Engineer: What is the target?

Analyst: RelE, the toxin of a bacterial addiction module. The site is a mostly helical face that mixes exposed hydrophobic side chains with positive charges.

Engineer: Here is the target sequence: MVEKRLLWSGTSKADLKAFPADARRVAGYQLWLVQLGRNPDDWKPLPTVGIGVKEIRIHTGREHRVIYIASFGEGIYVLHAFEKKTRKTSKPDLELAGSRLREVIRRHRAREAERR

And the starting design, a 93-residue minibinder: MSDFEEDVEVIRRAFEKLEKVIEEFEKGKEEKSEEELRRLREEYVRYLGIANGTLYLGLPDEPDSPEDRKLKKELRKRFEEFKKKFEEYFAEF

Folding the sequences together gives this model.
Amino acid sequence: MVEKRLLWSGTSKADLKAFPADARRVAGYQLWLVQLGRNPDDWKPLPTVGIGVKEIRIHTGREHRVIYIASFGEGIYVLHAFEKKTRKTSKPDLELAGSRLREVIRRHRAREAERR
Amino acid sequence: MSDFEEDVEVIRRAFEKLEKVIEEFEKGKEEKSEEELRRLREEYVRYLGIANGTLYLGLPDEPDSPEDRKLKKELRKRFEEFKKKFEEYFAEF
Repeated sequence: MVEKRLLWSGTSKADLKAFPADARRVAGYQLWLVQLGRNPDDWKPLPTVGIGVKEIRIHTGREHRVIYIASFGEGIYVLHAFEKKTRKTSKPDLELAGSRLREVIRRHRAREAERR
Repeated sequence: MSDFEEDVEVIRRAFEKLEKVIEEFEKGKEEKSEEELRRLREEYVRYLGIANGTLYLGLPDEPDSPEDRKLKKELRKRFEEFKKKFEEYFAEF
């Protein structure tokens, strides 16, 4: 069985590991589905962050989100993991995910230029 | 019970479920419909996912004691064996 790699942007791994244990276990399971090329059980596209960006929605008595992109051949980038403390979308969380995506794209382009 | 001990228990229960899926798959494989075999395959994938997530995201990167570090290593080794068995049992479909 060959699952895609998880690649972690900024502090995203530490942030996910800081989730309560139940939310962390659900997040791990949902990311496993993504690693197998499937969608998570409960997800939404985030086109305002970028094309192909999705969020995993995690419900364990509290609300958590994991923002990721699986469009790159090297693996799945986990851009941001956080607790949703209000019903309204957190603009700083979307902006952080966007900033991390831009860094992923920049590094990807730099690697392509060096391979030439 | 500590978070480490809870996570170890979750992983051990997932491994028990994986063993039961293998046992059921081997028992009467030729008598099972393709839908039943797919159901067993999906159950195996489910418990691999629970074990994987808890092993790699739940357990600390560096457990506090030598005993806990050794246990984590053994659990990871056993998890890799279950991944290998997936190819052995479910590669046919």

How do they meet?

Analyst: The binder's second helix runs across target Trp32 and Tyr29. Its first helix offers acids to target Arg24 and Arg25, and its third covers target Met1. All structures here are generated by a model, and the binding effects are predicted from them, not measured.

Engineer: Each round alters the best binder so far, the incumbent. The first puts methionine in place of Asn52 and tyrosine in place of Leu59. Is the predicted effect on affinity positive, negative or null?

Analyst: Negative. Met52 lies against target Trp32, as asparagine did. Tyr59 trades a backbone hydrogen bond to target Lys17 for packing against Arg24. Neighboring residues gain backbone bonds, so the contacts don't explain the decline.

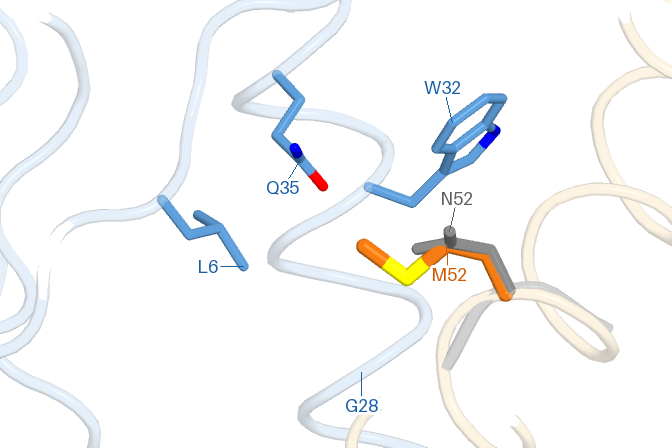
Methionine in place of Asn52 near target Trp32 and Gln35, with the old side chain gray, the new orange and the target blue. Dashes in these pictures mark polar contacts in a single prediction; only those that persist from model to model count as bonds in the text.

Engineer: Does isoleucine in place of Val10, with leucine in place of Val45, weaken or strengthen the modelled association?

Analyst: It strengthens it, giving a new incumbent. Ile10 still rests on target Arg25. Leu45 keeps the backbone bond to target Trp32 and also reaches Met1 and Leu36. Binder Ile50 gains contact with target Tyr29, though Phe79 leaves Trp32. Fuller hydrophobic packing probably helps, but neither replacement can be credited alone.

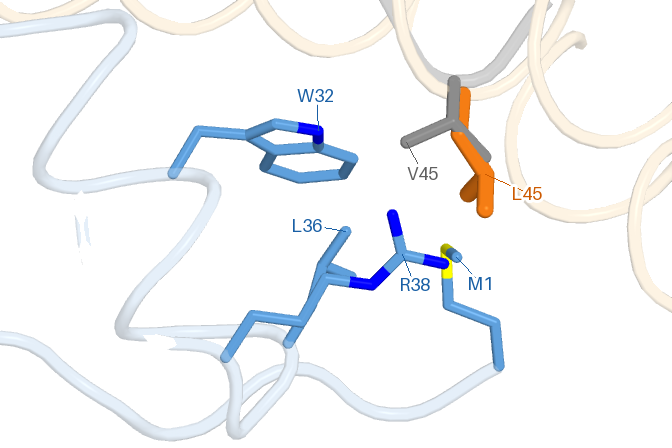
Leucine in place of Val45, with target Met1, Trp32 and Leu36.

Engineer: With isoleucine in place of Leu48 and glutamine in place of Gly58, is predicted binding tighter or looser?

Analyst: Much looser. Gln58 hydrogen-bonds to target Ala21 and Arg24, but Ile48 loses target Met1, and other binder contacts with Arg25 and Tyr29 disappear. The new bonds may come at the cost of the wider fit.

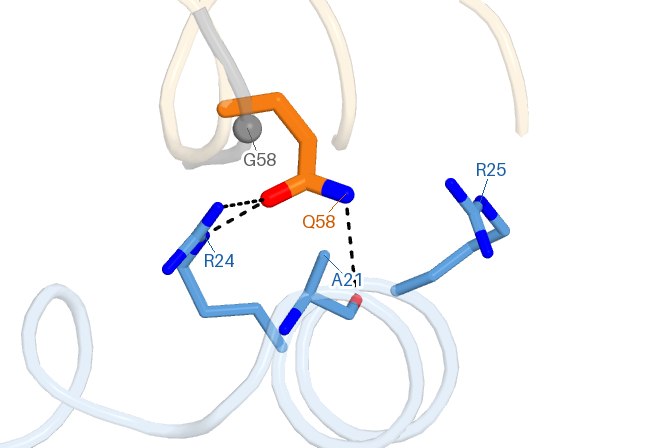
Glutamine in place of Gly58, with target Ala21, Arg24 and Arg25.

Engineer: What is the computed effect of leucine in place of Gly49, again with glutamine in place of Gly58?

Analyst: Strongly negative, with no reliable binding arrangement emerging. Gly49 only grazes target Tyr29 and Trp32, and Gly58 skims Lys17 and Arg24. The glycines may be what lets the helix lie close.

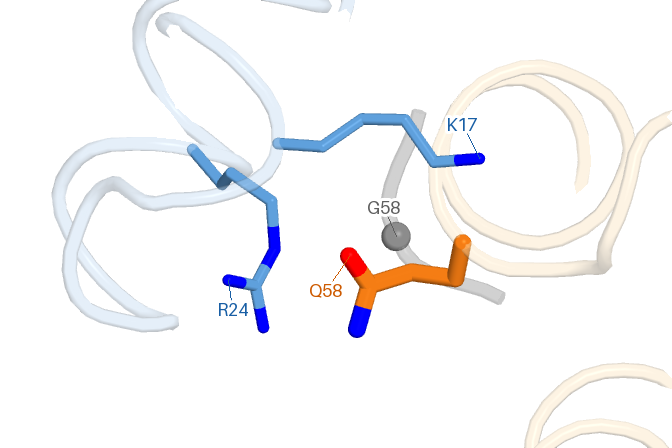
Glutamine in place of Gly58, with target Lys17 and Arg24.

Engineer: Does valine in place of Asn52, with methionine in place of Glu87, weaken or strengthen predicted binding?

Analyst: It weakens it. Val52 still meets target Trp32. Met87 keeps touching target Met1, but cannot make glutamate's hydrogen bond to that backbone. That loss may matter, as may valine's poor fit to a helix.

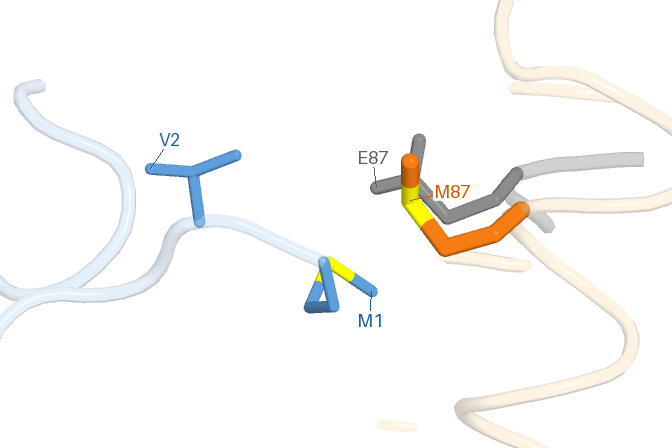
Methionine in place of Glu87, with target Met1 and Val2.

Engineer: With histidine in place of Arg46 and isoleucine in place of Thr54, should we expect a tighter or looser binder?

Analyst: Tighter, and this pair joins the incumbent. His46 keeps arginine's packing against target Tyr29 and adds a hydrogen bond to it. Ile54 settles against target Arg25, which threonine hardly reached. Arginine's hydrocarbon stem can suit a nonpolar neighbor, so both may contribute.

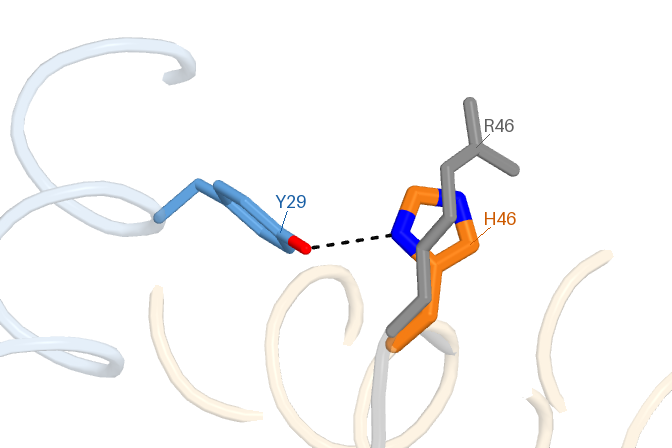
Histidine in place of Arg46, beside target Tyr29.

Engineer: Alanine in place of Gly58, threonine in place of Ser65: a positive, negative or null prediction?

Analyst: Essentially null, so the incumbent stays. Ala58 nestles against target Arg24 and Arg25 and makes a backbone bond to Arg24. Loop position 65 has no lasting target contact either way. A methyl group evidently fits at 58.

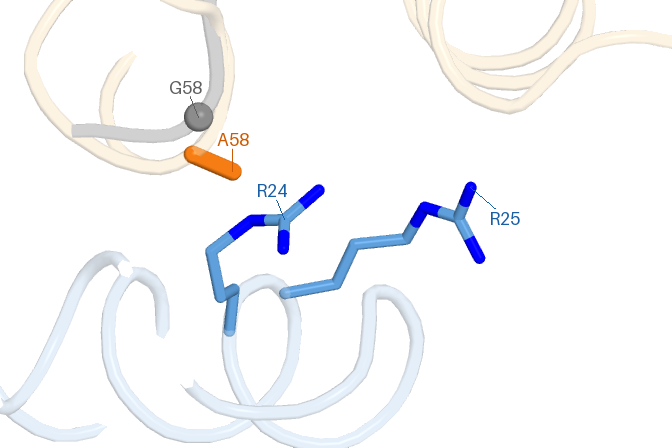
Alanine in place of Gly58, with target Arg24 and Arg25.

Engineer: Does valine in place of Leu57, with alanine in place of Gly58, weaken or strengthen the computed association?

Analyst: Neither, appreciably. Val57 retains target Leu16 and the backbone bond to Lys17, exchanging Trp8 for Gly28. Ala58 behaves as before. New polar contacts with target Gln35 and Lys13 bring no net advantage.

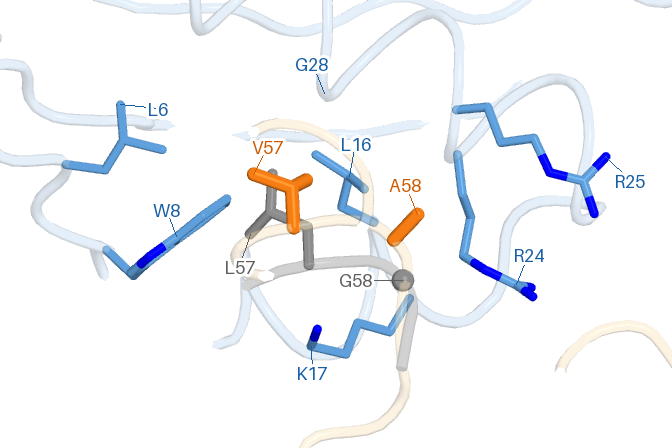
Valine in place of Leu57 and alanine in place of Gly58, with target Trp8, Leu16, Arg24 and Arg25.

Engineer: With alanine in place of Asp3 and tryptophan in place of Leu45, is modelled binding tighter or looser?

Analyst: Far looser. Position 3, in the first helix, is peripheral either way. Trp45 contacts target Trp32, Leu36 and Arg38, but loses Met1 and the backbone bond to Trp32. The ring may be too bulky for leucine's niche.

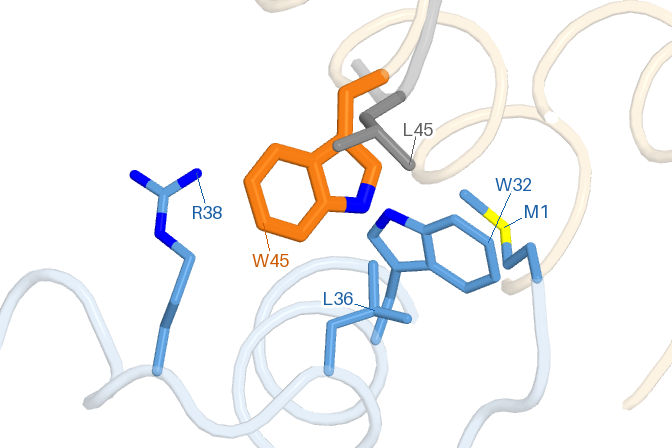
Tryptophan in place of Leu45, with target Met1, Trp32, Leu36 and Arg38.

Engineer: What effect is predicted for methionine in place of Ile50 and glutamate in place of Leu57?

Analyst: About none. Met50 takes over the packing against target Tyr29. Glu57, despite its charge, preserves leucine's contacts with target Trp8, Leu16 and Lys17. Its methylene groups may supply enough nonpolar surface.

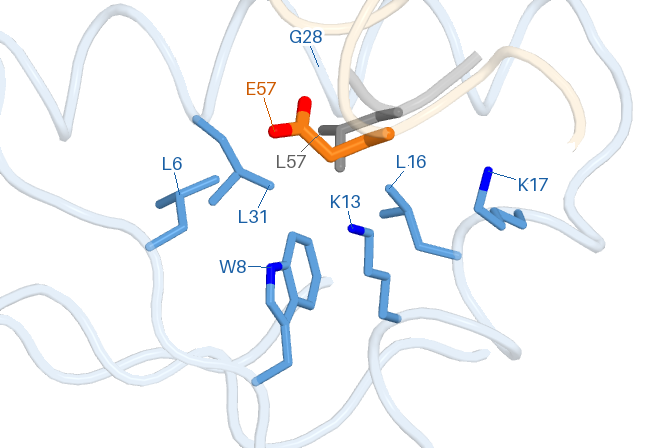
Glutamate in place of Leu57, with target Trp8, Leu16 and Lys17.

Engineer: Does lysine in place of Leu57, with asparagine in place of Glu87, weaken or strengthen expected binding?

Analyst: It leaves it about level. Lys57 shifts to target Leu6, Gly28 and Leu31 and hydrogen-bonds to Gln35, so this position seems accommodating. Asn87 preserves glutamate's bond to the backbone of target Met1.

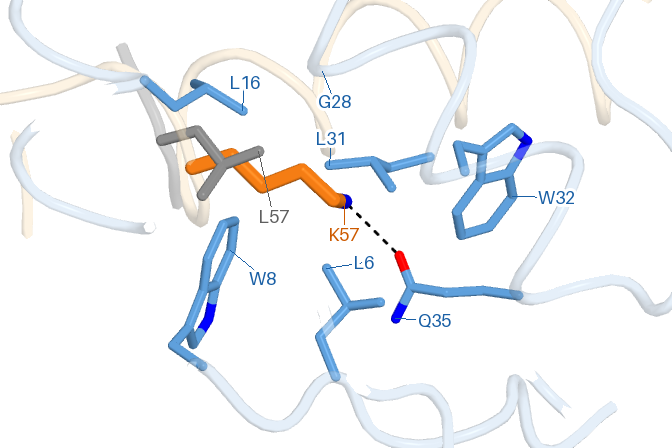
Lysine in place of Leu57, with target Leu6, Leu31 and Gln35.

Engineer: Arginine in place of Phe86, aspartate in place of Glu87: tighter or looser in the model?

Analyst: Neither; affinity roughly matches the incumbent's. Both positions, and binder Leu48, largely release target Met1, while Arg86 meets target Val2 and forms a salt bridge with Glu3. Either that compensates or the Met1 hydrogen bond matters little.

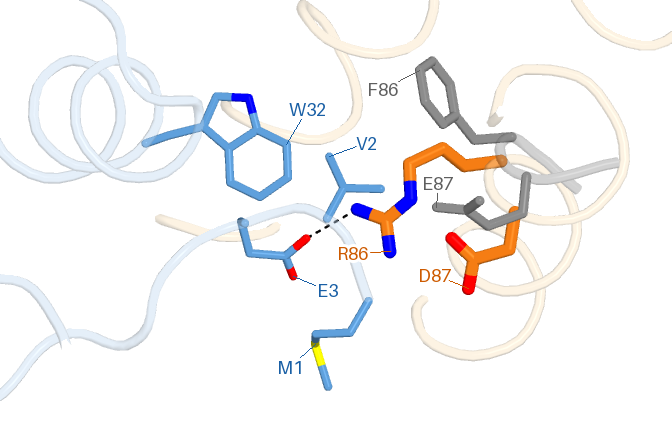
Arginine in place of Phe86 and aspartate in place of Glu87, with target Met1, Val2 and Glu3.

Engineer: What is the predicted effect of valine in place of Leu48 and tyrosine in place of Gly49?

Analyst: Heavily negative, and the binder's placement becomes uncertain. Valine may not span target Met1 and Trp32 as leucine does, and tyrosine probably crowds target Tyr29 and Trp32.

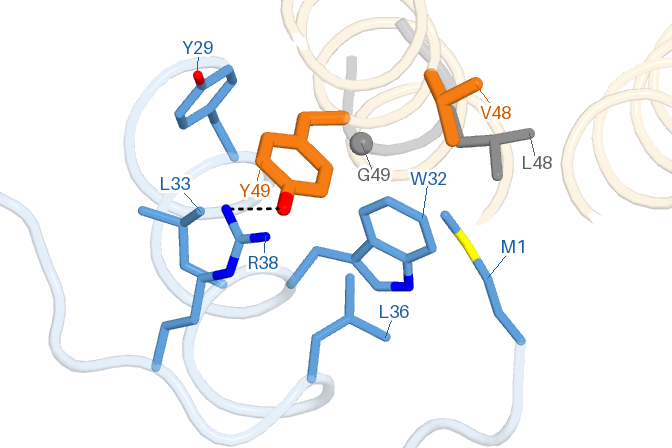
Valine in place of Leu48 and tyrosine in place of Gly49, with target Met1, Tyr29 and Trp32.

Engineer: Does threonine in place of Ile54, with phenylalanine in place of Asp61, weaken or strengthen the modelled association?

Analyst: It weakens it. Thr54 gives up most contact with target Arg25. In the loop, Phe61 lies against target Lys13 and Lys17 but forfeits the salt bridge to Lys17. Either loss could be responsible.

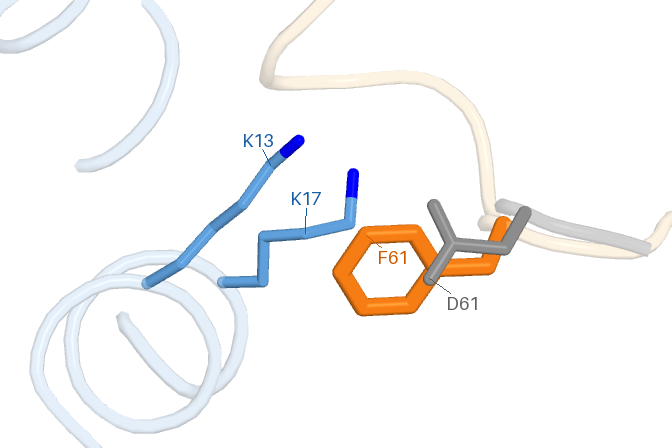
Phenylalanine in place of Asp61, with target Lys13 and Lys17.

Engineer: With phenylalanine in place of His46 and tyrosine in place of Gly58, is predicted binding tighter or looser?

Analyst: Considerably looser. Phe46 touches target Tyr29 without histidine's hydrogen bond. Tyr58 makes new contacts with target Leu16, Arg24, Arg25 and Gly28, but binder Ile54 and Leu57 lose contacts of their own. Like glutamine, it may displace its neighbors.

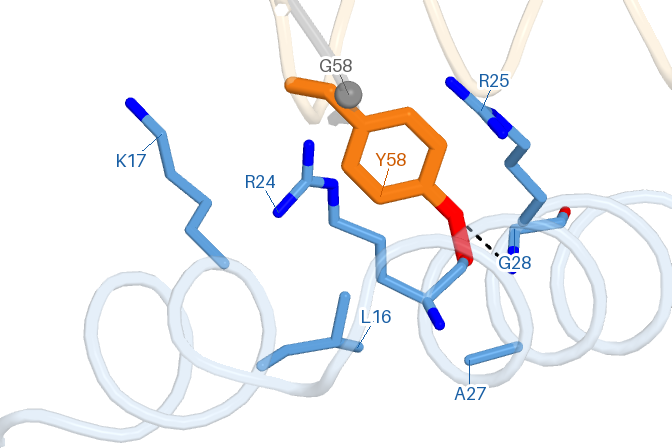
Tyrosine in place of Gly58, with target Leu16, Arg24, Arg25 and Gly28.

Engineer: Lysine in place of Glu6, tyrosine in place of Asp7: is the computed effect positive, negative or null?

Analyst: Sharply negative. Both salt bridges to target Arg25 vanish. Lys6 finds no stable partner, and Tyr7's contacts with target Ala21 and Arg25 apparently cannot replace the charge pairing.

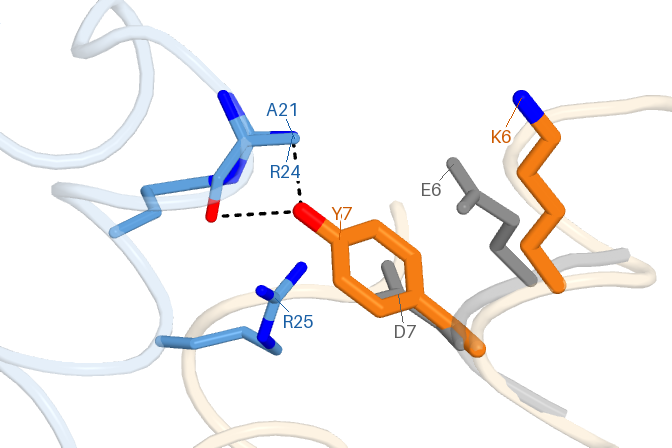
Lysine in place of Glu6 and tyrosine in place of Asp7, with target Ala21 and Arg25.

Engineer: Does lysine in place of Ile10, with isoleucine in place of Gly49, weaken or strengthen predicted binding?

Analyst: It weakens it greatly, leaving no trustworthy model of the complex. Lysine would bring like charge toward target Arg25. Every enlargement of Gly49 has ended this way, which suggests crowding, though each came with another replacement.

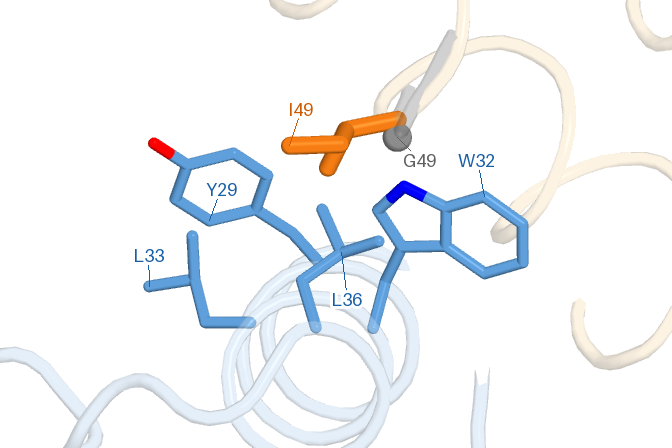
Isoleucine in place of Gly49, with target Tyr29 and Trp32.

Engineer: With serine in place of Asp3 and glutamate in place of Asp61, is the expected binding tighter or looser?

Analyst: Much the same. Ser3 hydrogen-bonds to target Arg24. Glu61 moves its salt bridge to target Lys13 while still touching Lys17, so either acid seems to suit these lysines.

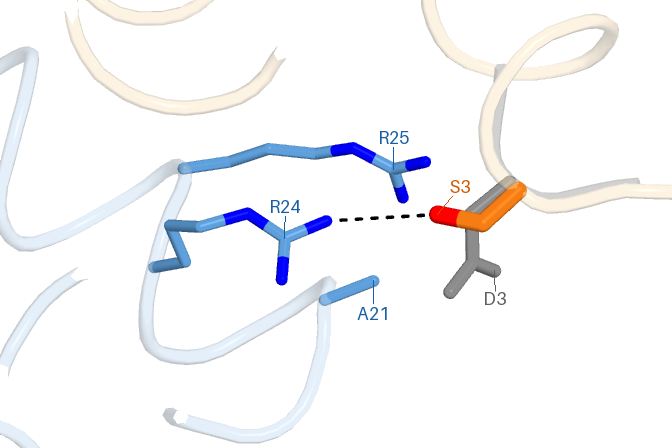
Serine in place of Asp3, with target Arg24 and Arg25.

Engineer: What effect is predicted for glutamate in place of Ile10 and glutamine in place of Ile54?

Analyst: A negative one. Glu10 forms a salt bridge with target Arg25, but binder Glu6 loses its own. Gln54 still touches that arginine. The pair seems to sacrifice nonpolar surface merely to relocate a bridge.

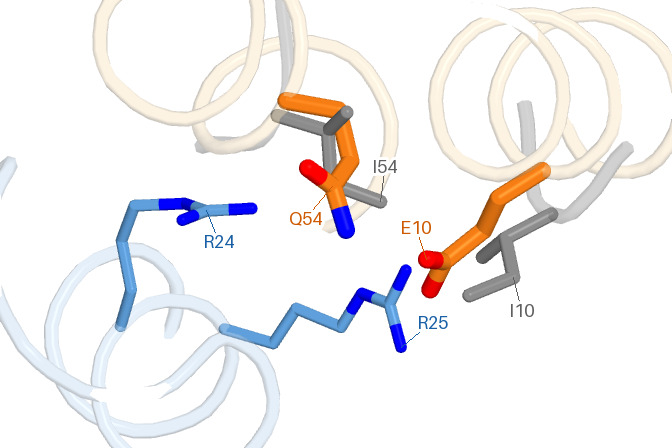
Glutamate in place of Ile10 and glutamine in place of Ile54, with target Arg24 and Arg25.

Engineer: Which design is best overall?

Analyst: The incumbent from round six, carrying Ile10, Leu45, His46 and Ile54. Its interface is modelled with confidence, and it is predicted to bind better than the start.

Its sequence is: MSDFEEDVEIIRRAFEKLEKVIEEFEKGKEEKSEEELRRLREEYLHYLGIANGILYLGLPDEPDSPEDRKLKKELRKRFEEFKKKFEEYFAEF

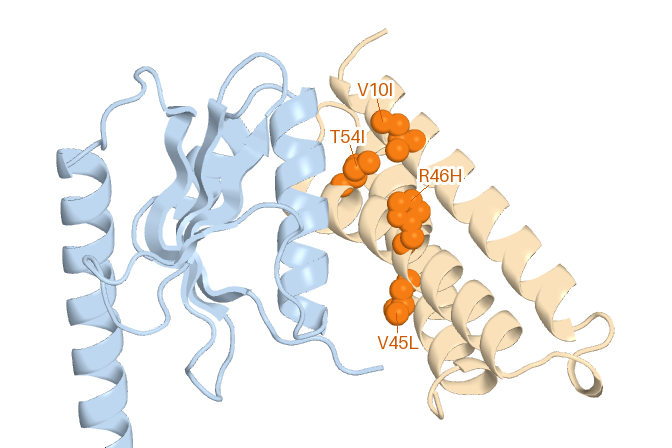
The final complex, with the target pale blue, the binder pale orange and side chains that differ from the start as orange spheres.

Engineer: So what does this target want from a binder?

Analyst: Replacements came in pairs, so individual roles are inferred. The predictions favor a close-fitting second helix: leucines at binder positions 45 and 48 against target Met1 and Trp32, histidine at 46 bonding to target Tyr29, and a nonpolar side chain at 50. They also favor keeping Asn52 beside target Trp32.

Around target Arg25, they favor acids at binder positions 6 and 7 with isoleucines at 10 and 54. An acid at 61 suits the target's lysines. Position 57 accepts varied chemistry, and 86 and 87 allow some polar alternatives.

They favor glycine at 49 and nothing larger than alanine at 58. Avoid bulk at those two positions, tryptophan at 45, and positive charge facing target Arg25.